The binder covers the exposed edge of a β-sheet, and part of the sheet's face, on a sensor histidine kinase from Staphylococcus chromogenes. It lays its fourth strand along the edge and rests its helix on the face. All structures and outcomes here come from computation, and none is confirmed by experiment.

Target sequence: MAQDLHDTLGHVFASISIKANLAEKLFEKQPSQAVNQIKKIKQISTETLNQVRLIVENVQWVTFESEVQRVNQLLKQAQIEFVYFSNEYIHYISKENQTLLAMILRESINNIIKHSDASCVTVAISECGTLLNLRIQDNGMKLKEIPTLESIKKRVQQLEGELGVHSNKEGLLLDMTFQKECIK

Starting binder sequence: MKRKLKKVMEVKVRGTKVSVPYYAEPPYIAIGKYKHKGQTYRFDLEGKSVEQLKRKIKRVIKMILDMN

Computed backbone of the complex, before any changes:
Amino acid sequence: MAQDLHDTLGHVFASISIKANLAEKLFEKQPSQAVNQIKKIKQISTETLNQVRLIVENVQWVTFESEVQRVNQLLKQAQIEFVYFSNEYIHYISKENQTLLAMILRESINNIIKHSDASCVTVAISECGTLLNLRIQDNGMKLKEIPTLESIKKRVQQLEGELGVHSNKEGLLLDMTFQKECIK
Amino acid sequence: MKRKLKKVMEVKVRGTKVSVPYYAEPPYIAIGKYKHKGQTYRFDLEGKSVEQLKRKIKRVIKMILDMN
Repeated sequence: MAQDLHDTLGHVFASISIKANLAEKLFEKQPSQAVNQIKKIKQISTETLNQVRLIVENVQWVTFESEVQRVNQLLKQAQIEFVYFSNEYIHYISKENQTLLAMILRESINNIIKHSDASCVTVAISECGTLLNLRIQDNGMKLKEIPTLESIKKRVQQLEGELGVHSNKEGLLLDMTFQKECIK
Repeated sequence: MKRKLKKVMEVKVRGTKVSVPYYAEPPYIAIGKYKHKGQTYRFDLEGKSVEQLKRKIKRVIKMILDMN
């Protein structure tokens, strides 16, 4: 996996270097062709960044509770109280699916820090029958923009889960439900 | 982790009494379990004071009771 990233980046940087050199040589006599080389560099950079993000997210396995520890430190620095509790089932979920749950947690907490006036965040893992539930609640008034939830919804859908969003006088609740069979 | 002074606090939530062991020196830490309707929930909580830690414990138990 680290080898695949090295091979990919090596080819990308070589291609960028070649196209940059061509753009420099073309600039004065063939400026539209120089611009085309620059456009190719821009495209390669964008596509490579997306590929790197995908590789990094797929390769770095984390437990959900290791991400909880990270979140605890981050919220402490932001002067936000943090409460976490779980049942035992979280430890029986595959490393791959714990990583996906951790990404949902990471995105949710980043949104709270950036967009909420919360002073307290609670994260809970529970189960009921065939369902696993992840709840992330803050005591802030509201998120500014609905589009920030689209990324979280997409991550939840990767686990074939369902996202409920509830707002009341005590804050905002993200209520995520997964079939145990789907997240094993 | 060092051996530290360990005490037990009593917490009452909605008529339910829970005894929670905790480390009685900063950082105040409660690592515990709470059983409700056949399920065992684990928590690992830290507070700047015993009062803050107690408030967090009450919040956990309240949330567990509200889930079912």

The first candidate changes tyrosine 41 to aspartate in the binder's strand and lysine 56 to phenylalanine in its helix. With these edits, the starting design is predicted to remain the better binder. Tyr41 lies against the target's Phe85, Asn87 and Ser126, and Lys56 against its Glu81 and Val83. The candidate has no reliable placement. Trading a packed ring for a small charge could be costly, as could removing a positive charge beside Glu81, but the effects cannot be separated.

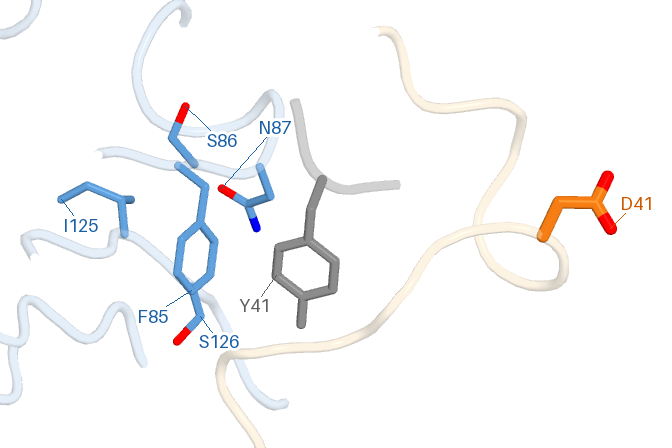
Tyrosine 41 to aspartate near Phe85, Asn87 and Ser126, with the old side chain gray, the new one orange and target residues blue. Here and below, any dashes link polar atoms that lie close in one sampled model; the description keeps to bonds found in a majority of the models.

With phenylalanine 43 to leucine, the binder's predicted hold loosens. This strand residue only grazes the target's Tyr84 and Phe85, so its contacts do little to explain why the candidate cannot be placed confidently. The ring may support the binder's own fold.

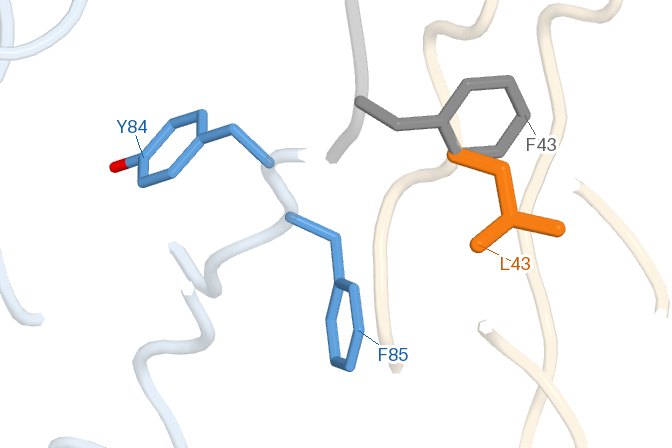
Phenylalanine 43 to leucine near the target's Tyr84 and Phe85.

The arginine 42 to tyrosine candidate is predicted to bind about as tightly as the best design so far, and is not kept. Arg42 makes a salt bridge to the target's Glu88 and a hydrogen bond to His91. Tyrosine instead hydrogen-bonds to Glu88 and packs against it and Asn87, apparently a fair exchange. Both keep the backbone hydrogen bond to Ser86 that joins the binder's strand to the target's sheet.

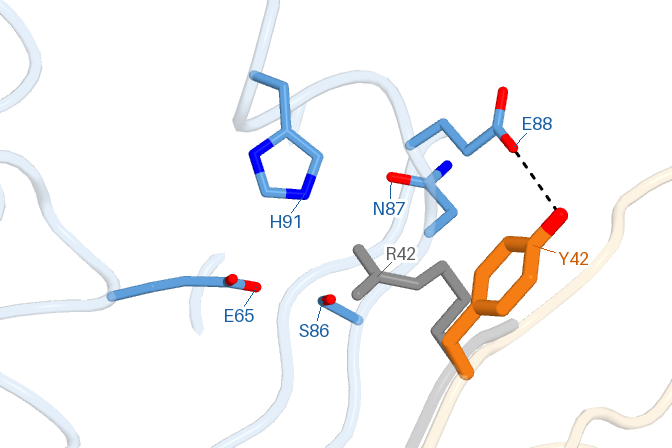
Arginine 42 to tyrosine near the target's Ser86, Asn87, Glu88 and His91.

With methionine 63 to glutamate in the helix, the binder is predicted to outbind the best design so far, and the edit is kept. Methionine touches the target's Phe85 and Thr122, glutamate only Phe85. The binder's Arg42 also loses its salt bridge, and Met67 its contact with the target's Arg135. These losses do not explain the gain.

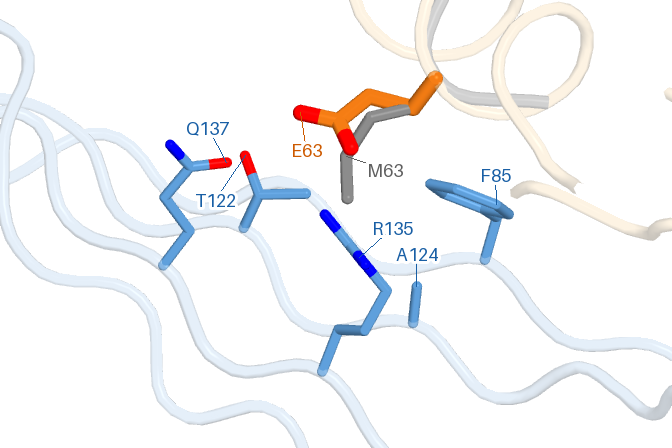
Methionine 63 to glutamate near the target's Phe85, Thr122 and Arg135.

Comparing arginine 42 to glutamate with the best design so far gives the latter a large predicted advantage. Arg42 pairs with the target's Ser86 through its backbone, whereas the candidate finds no dependable position. Repulsion from the nearby Glu88 may contribute in this setting.

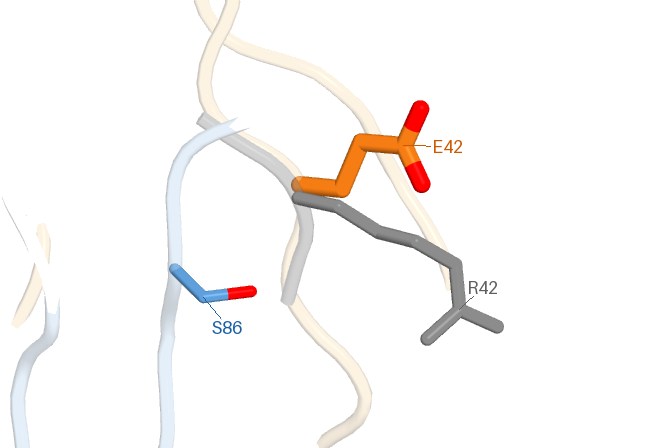
Arginine 42 to glutamate near the target's Ser86.

For this binder, arginine 59 to glutamine is predicted to help binding, and it is carried forward. Both helix residues hydrogen-bond to the target's Thr122, but arginine leans on Cys120 and glutamine on Val83. The shorter, neutral side chain may fit the sheet's face more snugly.

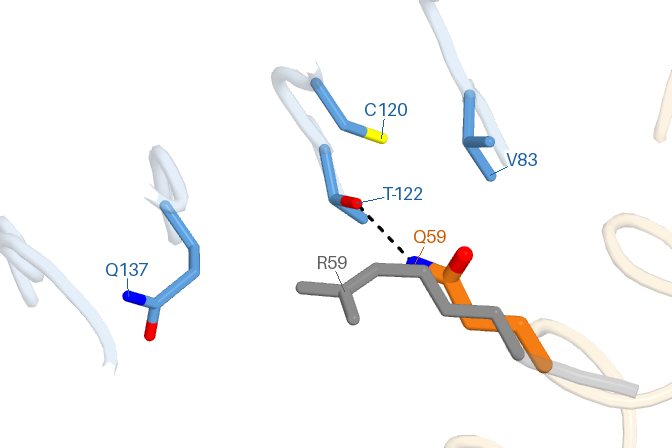
Arginine 59 to glutamine near the target's Val83, Cys120 and Thr122.

If arginine 42 to glutamate is applied to this updated design, the best design so far is predicted to remain much the better binder. Again no convincing complex replaces the one with the Ser86 backbone bond, so Gln59 does not make the charge reversal tolerable.

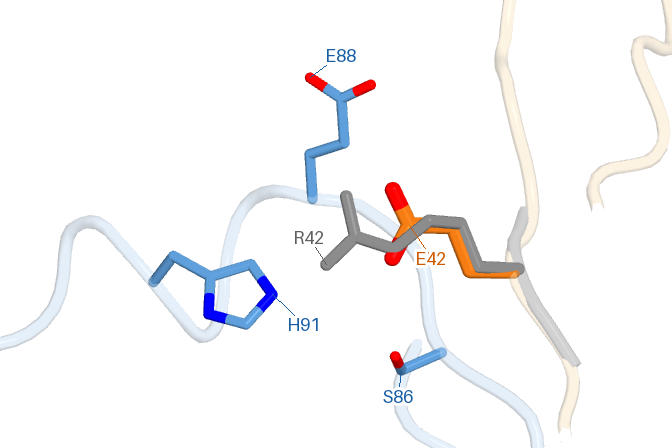
Arginine 42 to glutamate near the target's Ser86, Glu88 and His91.

With arginine 42 to histidine and methionine 67 to glutamine, the predicted hold loosens greatly. Met67, just beyond the binder's helix, rests on the target's Phe85 and Ser126, and a polar amide may cover that ring less well. The candidate's placement is uncertain, however, and the change beside Ser86 could equally be responsible.

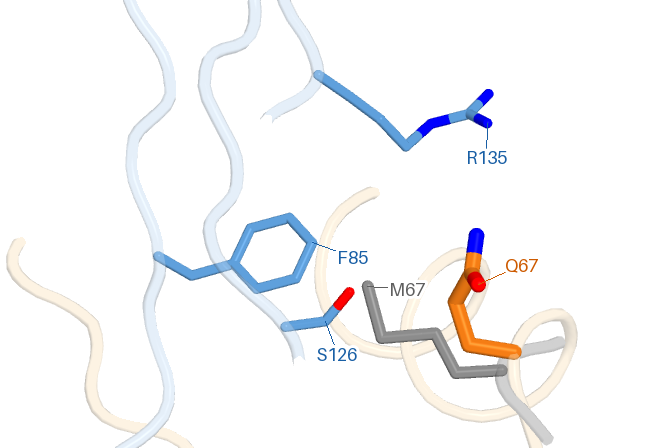
Methionine 67 to glutamine near the target's Phe85, Ser126 and Arg135.

The lysine 56 to glutamate candidate is predicted to bind far less tightly than the best design so far. Lysine lies across the target's Glu81 and Val83, and glutamate yields no trustworthy complex. Both replacements tried here remove a flexible, positive side chain beside an acidic one, which suggests that this pairing matters.

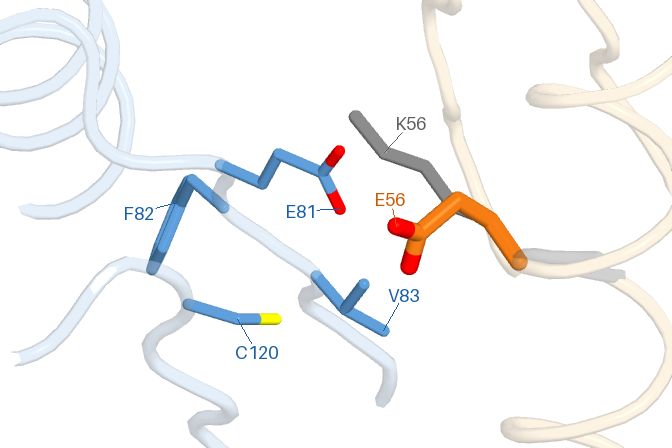
Lysine 56 to glutamate near the target's Glu81, Phe82 and Val83.

With glutamine 39 to lysine and aspartate 44 to asparagine in the strand, the binder is predicted to outbind the best design so far, and both edits stay. Lys39 gives up glutamine's hydrogen bond to the target's Asn87 but still packs on Glu127 and bonds to its backbone. Position 44 only brushes Tyr84 either way, while Arg42 regains its salt bridge to Glu88. Both edits make the strand more positive, which may suit this acidic edge, though neither can be credited alone.

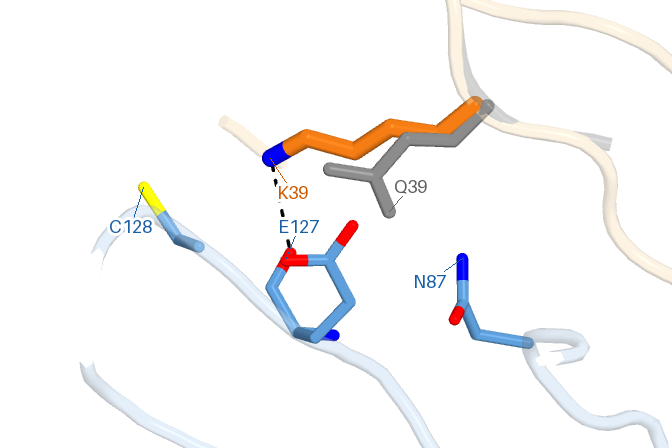
Glutamine 39 to lysine near the target's Asn87, Glu127 and Cys128.

Threonine 40 to serine with arginine 42 to tyrosine gives a predicted tie with the best design so far, and neither is adopted. Thr40 scarcely meets the target, whereas Ser40 forms a backbone hydrogen bond to its Asn87. Tyr42 again swaps the Glu88 salt bridge for a hydrogen bond, and the binder's Tyr41 loses contact with Ser86. Gains and losses seem to cancel.

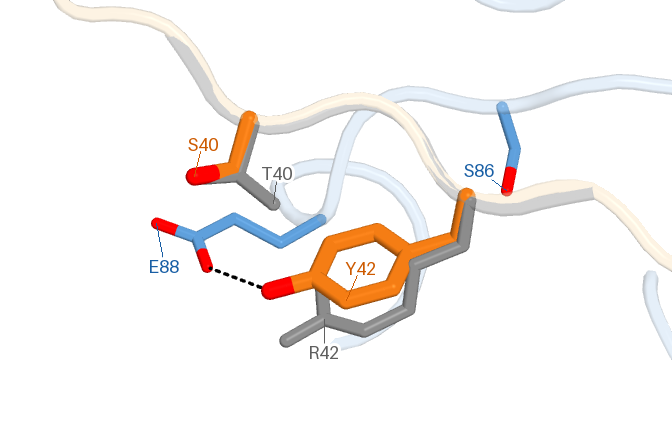
Arginine 42 to tyrosine and threonine 40 to serine near the target's Ser86 and Glu88.

For this binder, leucine 45 to isoleucine is predicted to hinder binding severely. Leucine reaches from the strand to the target's Val83, but isoleucine makes no lasting contact. In the helix, Gln52 and Gln59 also lose their packing on Glu81 and Val83, respectively. Branching next to the backbone may fit poorly here and disturb the neighbors.

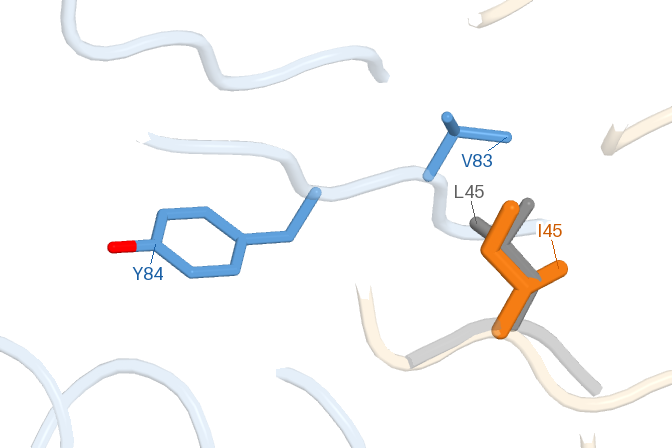
Leucine 45 to isoleucine near the target's Val83 and Tyr84.

If arginine 42 to glutamate is combined with leucine 45 to asparagine, the best design so far is predicted to be outperformed, and both edits are kept. Asn45 trades packing on Val83 for a hydrogen bond to the backbone of the target's Tyr84. Glu42 loses the salt bridge and sits near the like charges of Glu65 and Glu88, but keeps the Ser86 bond and hydrogen-bonds to His91. The binder's Thr40 now pairs backbones with Glu88, and its Glu46 bonds to Asn72.

This longer seam of hydrogen bonds may outweigh the repulsion. Since Glu42 fares badly alone in earlier designs, it probably depends on Asn45, on Lys39 and Asn44, or on their combination.

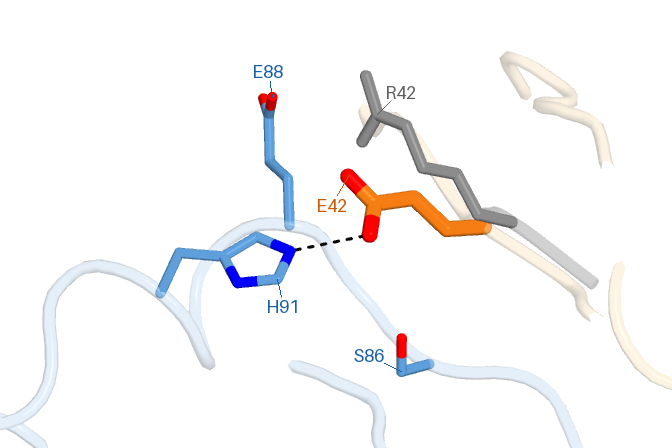
Arginine 42 to glutamate near the target's Ser86, Glu88 and His91.

With glutamate 42 to isoleucine and asparagine 45 to glutamate, the predicted hold loosens sharply, and no reliable complex emerges. Isoleucine cannot hydrogen-bond to the target's His91, and glutamate lacks the amide donor that asparagine can offer to the Tyr84 backbone. Either loss could matter.

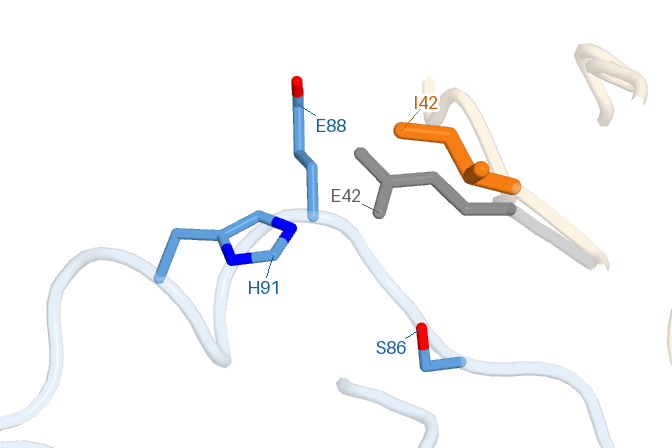
Glutamate 42 to isoleucine near the target's Ser86, Glu88 and His91.

The candidate with glutamate 42 to isoleucine and glutamate 46 to alanine is predicted to bind far less tightly than the best design so far. Glu46 extends from the strand to a target helix, hydrogen-bonding to Asn72 and forming a salt bridge with Lys76. Alanine can do neither, and the candidate's position is unresolved. Ile42 recurs in both of these losses but is never tested alone.

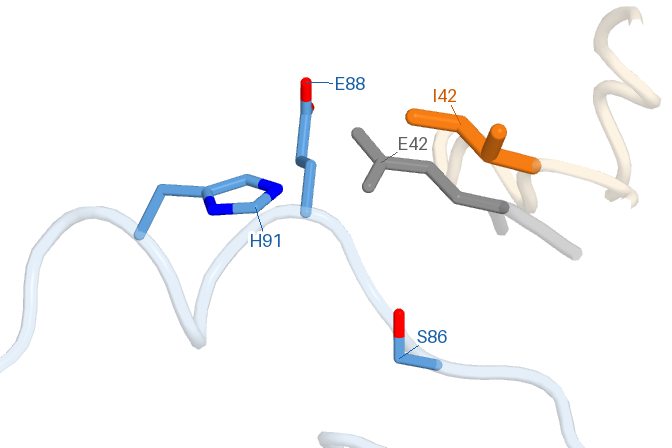
Glutamate 42 to isoleucine near the target's Ser86, Glu88 and His91.

The best design overall carries Lys39, Glu42, Asn44, Asn45, Gln59 and Glu63. Its interface is modelled with confidence, and it is predicted to bind far better than the starting design.

Final binder sequence: MKRKLKKVMEVKVRGTKVSVPYYAEPPYIAIGKYKHKGKTYEFNNEGKSVEQLKRKIKQVIKEILDMN

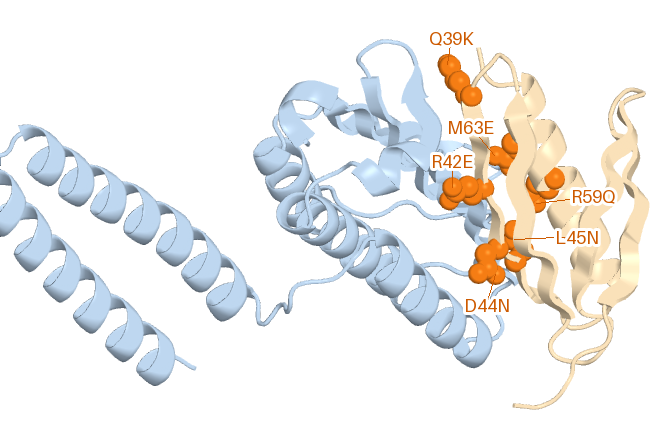
The final complex, with the target pale blue, the binder pale orange and side chains that differ from the start as orange spheres.

Against this target, the predictions favor a strand that hydrogen-bonds to the backbone of Tyr84, Ser86 and Glu88 through binder positions 45, 42 and 40, flanked by Lys39 at Glu127 and Glu46 at Asn72 and Lys76. The target's Phe85 is covered by the binder's aromatic Tyr41 and Phe43, its nonpolar Val60, Ile64 and Met67, and Glu63. The target's Glu81 is met by the polar Gln52 and the positive Arg55 and Lys56, while a neutral amide at 59 spans Val83 and Thr122.

Position 42 takes arginine or tyrosine, and glutamate only alongside other strand edits. The predictions disfavor leucine at 43, isoleucine at 45 and glutamate at 56. Less certainly, because these edits come in pairs, they also disfavor histidine or isoleucine at 42 and the loss of Tyr41, Glu46 or Met67.